Scientist: Which surface of the target, ribosomal RNA large subunit methyltransferase H from Acidobacteriota, does this 79-residue minibinder cover?

The target: MARAFHVVWAGRHQRSTWDALCDGYRRRIARYAAIHDRPVKARGGGDVKSRRRAEGKALRAALPDPCFTIALDRRGTSLSSAALARRLDRLQTTWPHPIAFLIGSDVGLDPPLVEEARMVLSFGPLTLAHELARLTLYEQLYRSLSITRGINYHRPSL

The starting binder: GITFEELRERLKALKEAAPNDENLQEEVEAALAQVEKLMEAGGSSDSSDDDSEYQSEFHLELLEKVLDELEKILEKKNQ

Colleague: A patch of helices and loops, with the target's hydrophobic Trp18, Leu21, Phe123 and Leu132 among polar neighbours. The binder's second and third helices lie across it. Every structure and binding outcome here is computed, not measured.

Scientist: The first candidate changes binder valine 66 to leucine and leucine 70 to alanine, in the third helix. Val66 touches target Trp18 and Leu21, and Leu70 touches Thr17. Any binding benefit?

Colleague: None; it's a predicted liability. Leu66 adds target Thr17, which Ala70 only grazes, but the binder shifts and loses contacts with Phe123 and Thr136. Leucine may be too bulky here.

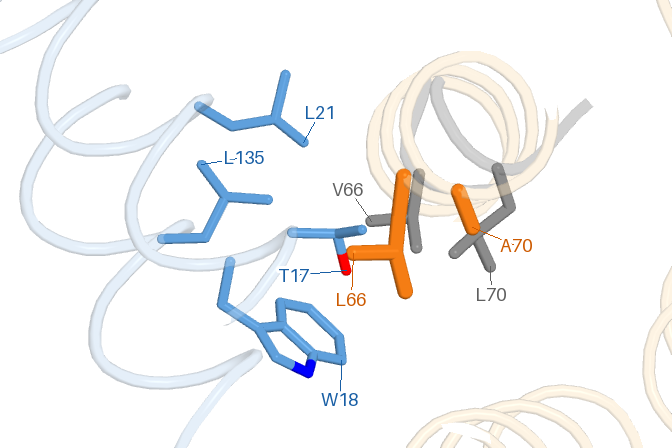
Valine 66 to leucine and leucine 70 to alanine near target Thr17, Trp18 and Leu21, with old side chains gray, new ones orange and target residues blue. In every panel, a dashed line is a polar contact in that particular model; a bond that most other predictions lack is treated as absent in the text.

Scientist: Take glutamate 27 to lysine, phenylalanine 58 to histidine, valine 66 to alanine and leucine 70 to tyrosine. Glu27, in the second helix, hydrogen-bonds to target Thr17; Phe58, in the third, lies against target Thr136, Glu139 and Gln140. How would engagement change?

Colleague: It weakens greatly in the prediction, with no reliable placement of the binder to show which replacement is responsible.

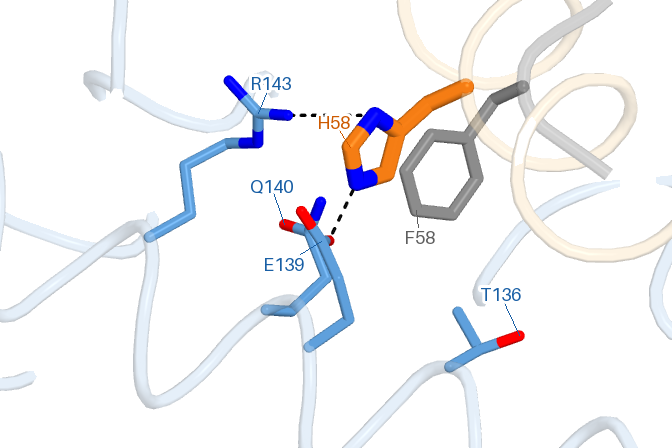
Phenylalanine 58 to histidine near target Thr136, Glu139 and Gln140.

Scientist: Would glutamate 27 to leucine, alanine 31 to proline, leucine 63 to methionine and valine 66 to alanine compromise the hold? Ala31 grazes target Trp18; Leu63 contacts it and Leu132.

Colleague: Yes, severely, by prediction. No dependable arrangement emerges. Leucine lacks glutamate's hydrogen-bonding group and proline disrupts helices, but any of these replacements might contribute.

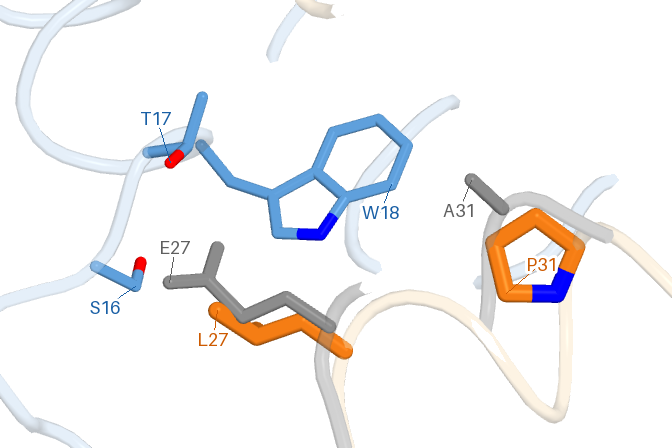
Glutamate 27 to leucine and alanine 31 to proline, overlaid on the earlier pose near target Thr17 and Trp18.

Scientist: Next come asparagine 23 to glutamine, alanine 31 to leucine, glutamine 34 to threonine and alanine 41 to serine, all in the second helix. Asn23 has no lasting contact, and Ala41 meets target Leu126. Gln34 touches target Leu128 and Leu132 and hydrogen-bonds to the Ala129 backbone. True or false: affinity rises.

Colleague: False; predicted affinity goes down. Leu31 rests on target Trp18, but Thr34 keeps only Leu132, Ser41 leaves Leu126, and Gln23 merely brushes Gln14. The binder shifts, and the lost contacts probably outweigh the gain.

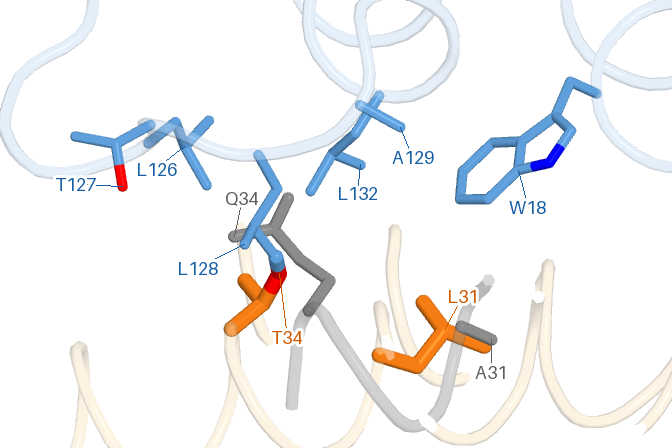
Glutamine 34 to threonine and alanine 31 to leucine near target Trp18, Ala129 and Leu132.

Scientist: Predict the outcome of glutamate 27 to asparagine and glutamine 34 to methionine, replacing the partners of target Thr17 and Ala129.

Colleague: Complex formation is predicted to be strongly disfavoured, with the binder's position uncertain. Asparagine is shorter and methionine nonpolar, so both polar anchors may be disturbed at once.

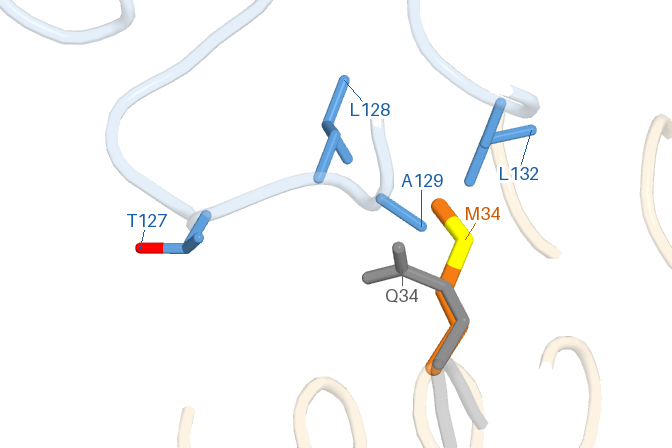
Glutamine 34 to methionine, overlaid on the earlier pose near target Leu128, Ala129 and Leu132.

Scientist: In the third helix, take glutamine 55 to tyrosine, phenylalanine 58 to leucine, glutamate 61 to phenylalanine and leucine 62 to tyrosine. Gln55 touches target Phe123 and Gly124, Glu61 has no regular partner, and Leu62 sits against target Leu132, Leu135, Thr136 and Glu139. Any benefit?

Colleague: None; predicted binding is worse. Tyr55 hydrogen-bonds to the target's Leu79 backbone, Leu58 and Phe61 reach target Pro156, and Tyr62 reaches Tyr25. However, binder positions 58, 59 and 62 all stop packing against target Thr136. The added rings may keep the helix from seating closely.

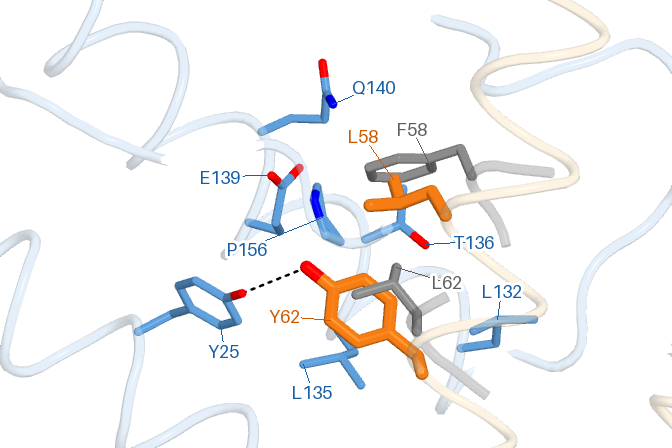
Leucine 62 to tyrosine and phenylalanine 58 to leucine near target Tyr25, Thr136 and Pro156.

Scientist: How would phenylalanine 58 to proline and leucine 62 to arginine change engagement? Both old residues touch target Thr136 and Glu139.

Colleague: Modelled engagement is about unchanged, although the binder sits differently. Pro58 loses consistent contact, while Arg62 touches target Phe123 and Thr136 and hydrogen-bonds to Gln140 and the Leu79 backbone. Those bonds may offset the lost packing. The starting binder remains the best design so far.

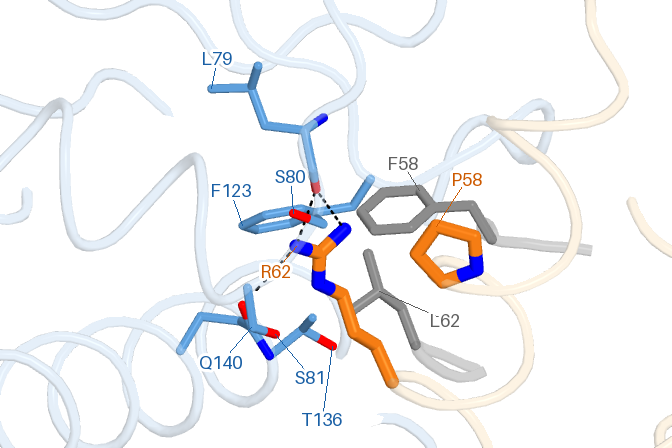
Leucine 62 to arginine and phenylalanine 58 to proline near target Leu79, Phe123 and Gln140, with the old binder overlaid on the new pose.

Scientist: Would valine 66 to alanine alone, at the contact with target Trp18 and Leu21, compromise the hold?

Colleague: Yes, the predicted hold is far weaker, with no trustworthy placement. Alanine is probably too small to cover those hydrophobic side chains. This could also contribute to the earlier losses that include it.

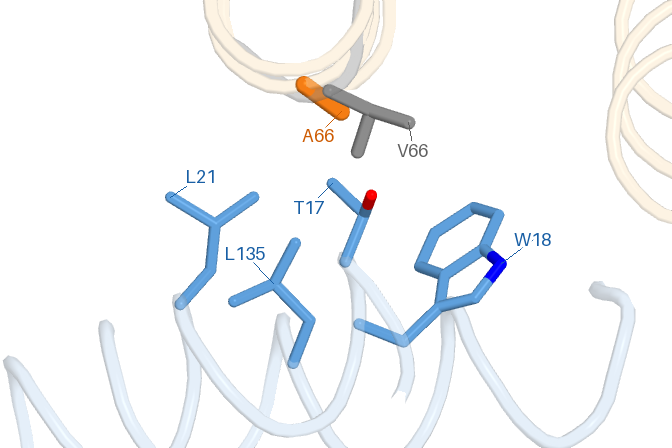
Valine 66 to alanine, overlaid on the earlier pose near target Trp18 and Leu21.

Scientist: True or false: glutamine 34 to tryptophan and histidine 59 to methionine boost affinity. Both old residues touch target Leu128 and Leu132, and His59 hydrogen-bonds to Thr136.

Colleague: False; computed affinity falls sharply, and no clear binding position emerges. Tryptophan may crowd the target's loop, and methionine is a poor hydrogen-bond partner, but their effects can't be separated.

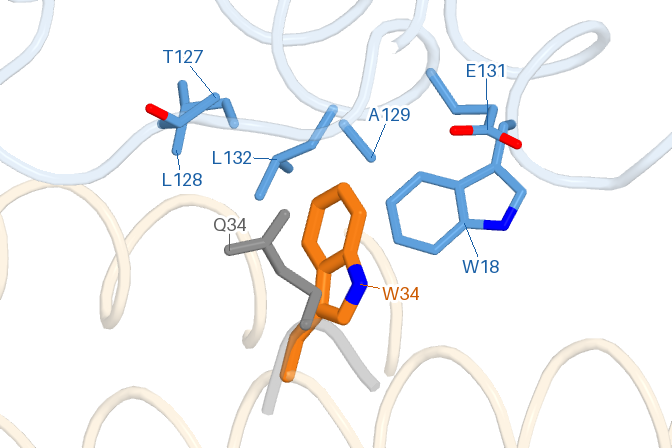
Glutamine 34 to tryptophan near target Leu128, Ala129 and Leu132.

Scientist: Predict the outcome of glutamine 55 to methionine, leucine 62 to methionine, leucine 63 to glutamate and lysine 65 to glutamate. The old residues' target contacts include Phe123, Leu135, Trp18 and Leu21, respectively.

Colleague: Complex formation is predicted to be heavily disfavoured. The structure is too uncertain to read, though putting a charge beside target Trp18 and Leu132, where binder Leu63 sits, is a plausible cost.

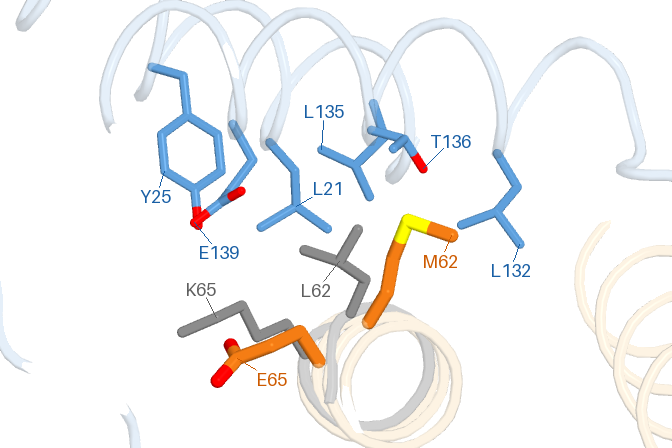
Leucine 62 to methionine and lysine 65 to glutamate, overlaid on the earlier pose near target Leu21, Tyr25 and Leu135.

Scientist: Any benefit from phenylalanine 58 to leucine alone, where the ring meets target Thr136, Glu139 and Gln140?

Colleague: Yes, a predicted benefit, making this the best design so far. Leu58 keeps target Thr136 and Gln140. Binder Tyr54 gains a hydrogen bond to target Ser81, while His59 loses its bond to Thr136. The smaller side chain may fit this polar surface better, an advantage apparently masked in the earlier combination.

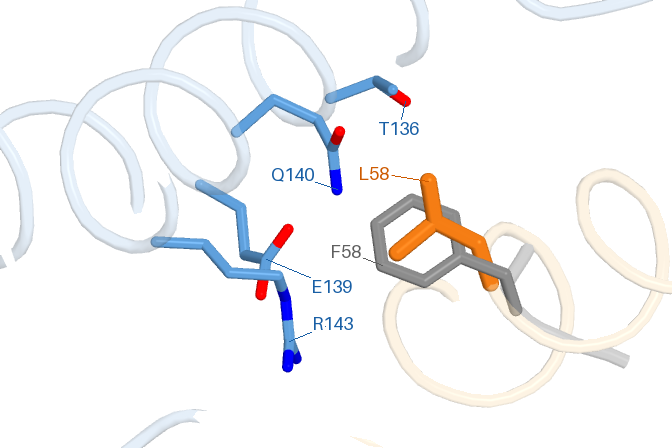
Phenylalanine 58 to leucine near target Thr136, Glu139 and Gln140.

Scientist: With Leu58 carried forward, how would leucine 70 to alanine, at the contact with target Thr17, change engagement?

Colleague: It leaves predicted engagement about the same and isn't kept. Ala70 hardly reaches Thr17, so that packing seems dispensable. This suggests Leu66 is the trouble in the first candidate.

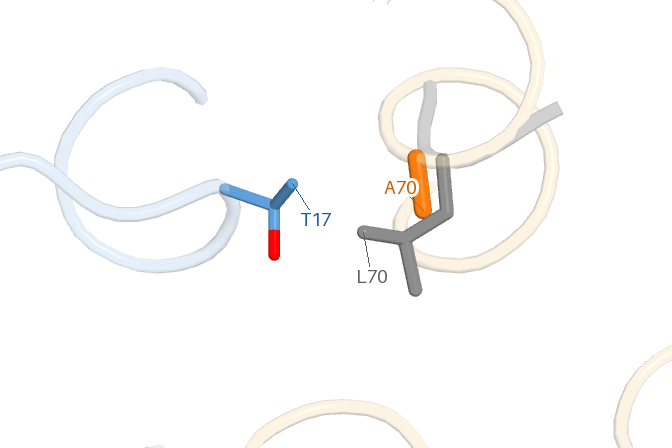
Leucine 70 to alanine near target Thr17.

Scientist: Would aspartate 51 to tyrosine and glutamine 55 to methionine compromise the hold? Early in the third helix, Asp51 skims target Ser78, and Gln55 touches Phe123 and Gly124.

Colleague: Unlikely; the hold is expected to tighten, and both replacements are kept. Tyr51 lies against target Ser78, Leu79 and Phe123 and hydrogen-bonds to the Ser122 backbone. Met55 touches target Phe123 and Gln140. Binder Tyr54 also bonds to target Arg143, and His59 regains its Thr136 bond. Together the pair probably covers the hydrophobic loop residues better.

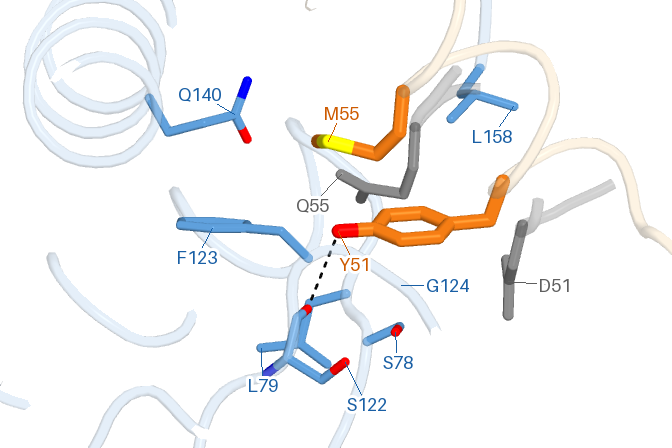
Aspartate 51 to tyrosine and glutamine 55 to methionine near target Leu79, Ser122 and Phe123.

Scientist: Now glutamate 26 to glycine, alanine 30 to asparagine, glutamine 34 to threonine and histidine 59 to phenylalanine. Glu26 forms a salt bridge with target Arg12, Ala30 has no stable contact, and Gln34 and His59 bond to target Ala129 and Thr136. True or false: affinity rises.

Colleague: False; predicted affinity stays roughly level, so none is kept. The salt bridge and both old bonds go. Asn30 hydrogen-bonds to target Glu131, Thr34 touches Ala129 and Leu132, and Phe59 preserves histidine's packing. Gains and losses may cancel.

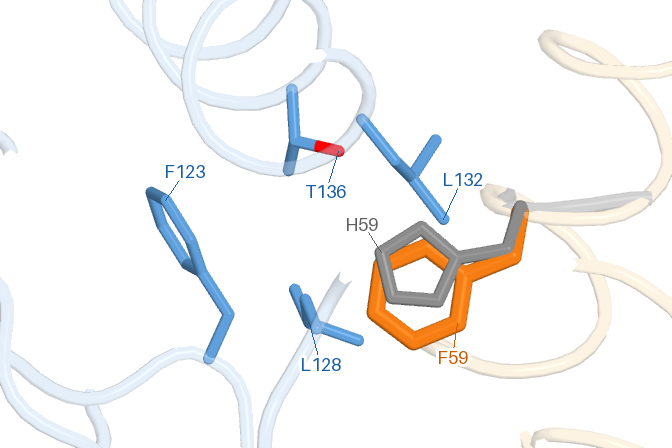
Histidine 59 to phenylalanine near target Leu128, Leu132 and Thr136.

Scientist: Predict the outcome of glutamate 27 to glutamine, leucine 62 to isoleucine, lysine 65 to glutamate and valine 66 to alanine. Glu27 bonds to target Thr17, Leu62 now also touches Tyr25, and Lys65 and Val66 share target Leu21.

Colleague: Complex formation is predicted to be disfavoured. Gln27 still bonds to target Thr17, and Glu65 gains a salt bridge with Arg155. But Ile62 retains only target Leu135 and Glu139, and Ala66 loses Trp18. The salt bridge probably can't repay the lost hydrophobic packing.

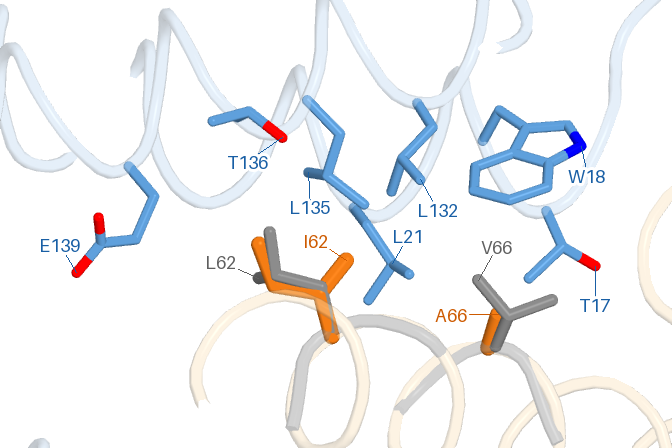
Leucine 62 to isoleucine and valine 66 to alanine near target Trp18, Leu21 and Leu135.

Scientist: Any benefit from alanine 30 to asparagine, glutamine 34 to isoleucine, histidine 59 to tryptophan and lysine 65 to methionine? Ala30 still lacks a partner; the others contact target Ala129, Thr136 and Leu21, respectively.

Colleague: Yes, a predicted benefit, and this becomes the best design so far. Asn30 bonds to target Glu131, and Ile34 trades the backbone bond for packing against Trp18 and Ala129. Trp59 covers target Leu128 and Leu132 while bonding to Thr136. Met65 spans target Leu21 and Tyr25, although binder Leu62 loses Tyr25 and Leu132. Greater hydrophobic coverage may explain it, but no single replacement can take the credit.

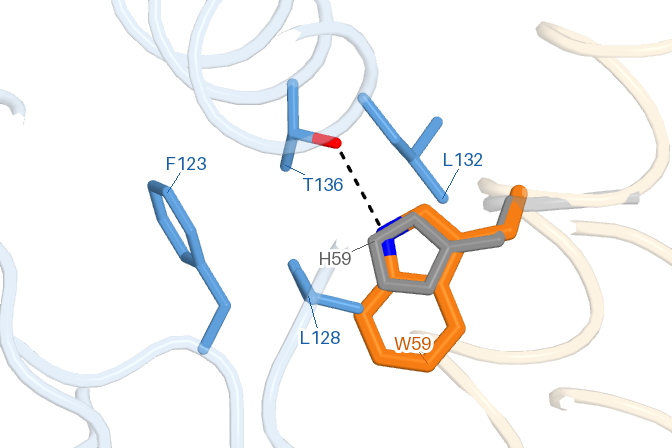
Histidine 59 to tryptophan near target Leu128, Leu132 and Thr136.

Scientist: How would serine 45 to alanine and glutamate 69 to tyrosine change engagement? Ser45, in a binder loop, makes no persistent contact; Glu69 touches target Thr17 and Leu21.

Colleague: Predicted engagement is essentially unchanged, so neither is kept. Ala45 finds no partner, and Tyr69 exchanges target Leu21 for Ala20. Contacts appear elsewhere, including a bond from binder Asn30 to target Trp18, so contacts alone don't explain the result.

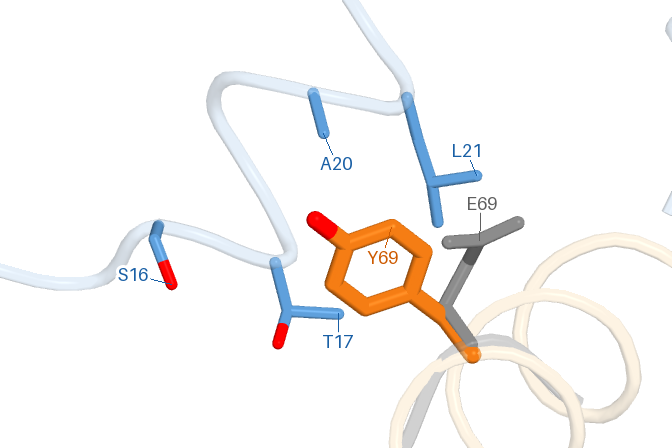
Glutamate 69 to tyrosine near target Thr17, Ala20 and Leu21.

Scientist: Which design is best overall?

Colleague: The one carrying Asn30, Ile34, Tyr51, Met55, Leu58, Trp59 and Met65. Its predicted binding is far better than the starting binder's, and its interface is modelled with confidence.

The final binder: GITFEELRERLKALKEAAPNDENLQEEVENALAIVEKLMEAGGSSDSSDDYSEYMSELWLELLEMVLDELEKILEKKNQ

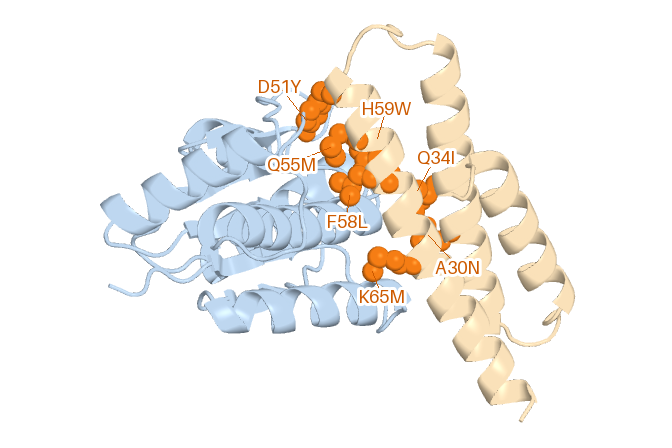
The final complex, with the target pale blue, the binder pale orange and side chains that differ from the start as orange spheres.

Scientist: So what does this target want from a binder?

Colleague: The predictions favour a closely fitted, hydrophobic face on the third helix. Single replacements support valine over alanine at 66, against target Trp18 and Leu21, and leucine over phenylalanine at 58. Grouped ones support Tyr51 and Met55 around target Phe123, Trp59 over Leu128 and Leu132, Leu62 against Leu135, and nonpolar Ile34 and Met65.

Around that face they favour hydrogen-bonding side chains: binder Glu27 to target Thr17, Asn30 to Glu131, and Tyr54 to Ser81, Gln140 and Arg143. Binder positions 45, 69 and 70 look tolerant. The predictions argue most clearly against shrinking Val66 and, more tentatively, against enlarging it, charging position 63, putting proline at 31 or adding several aromatic rings at 55, 61 and 62.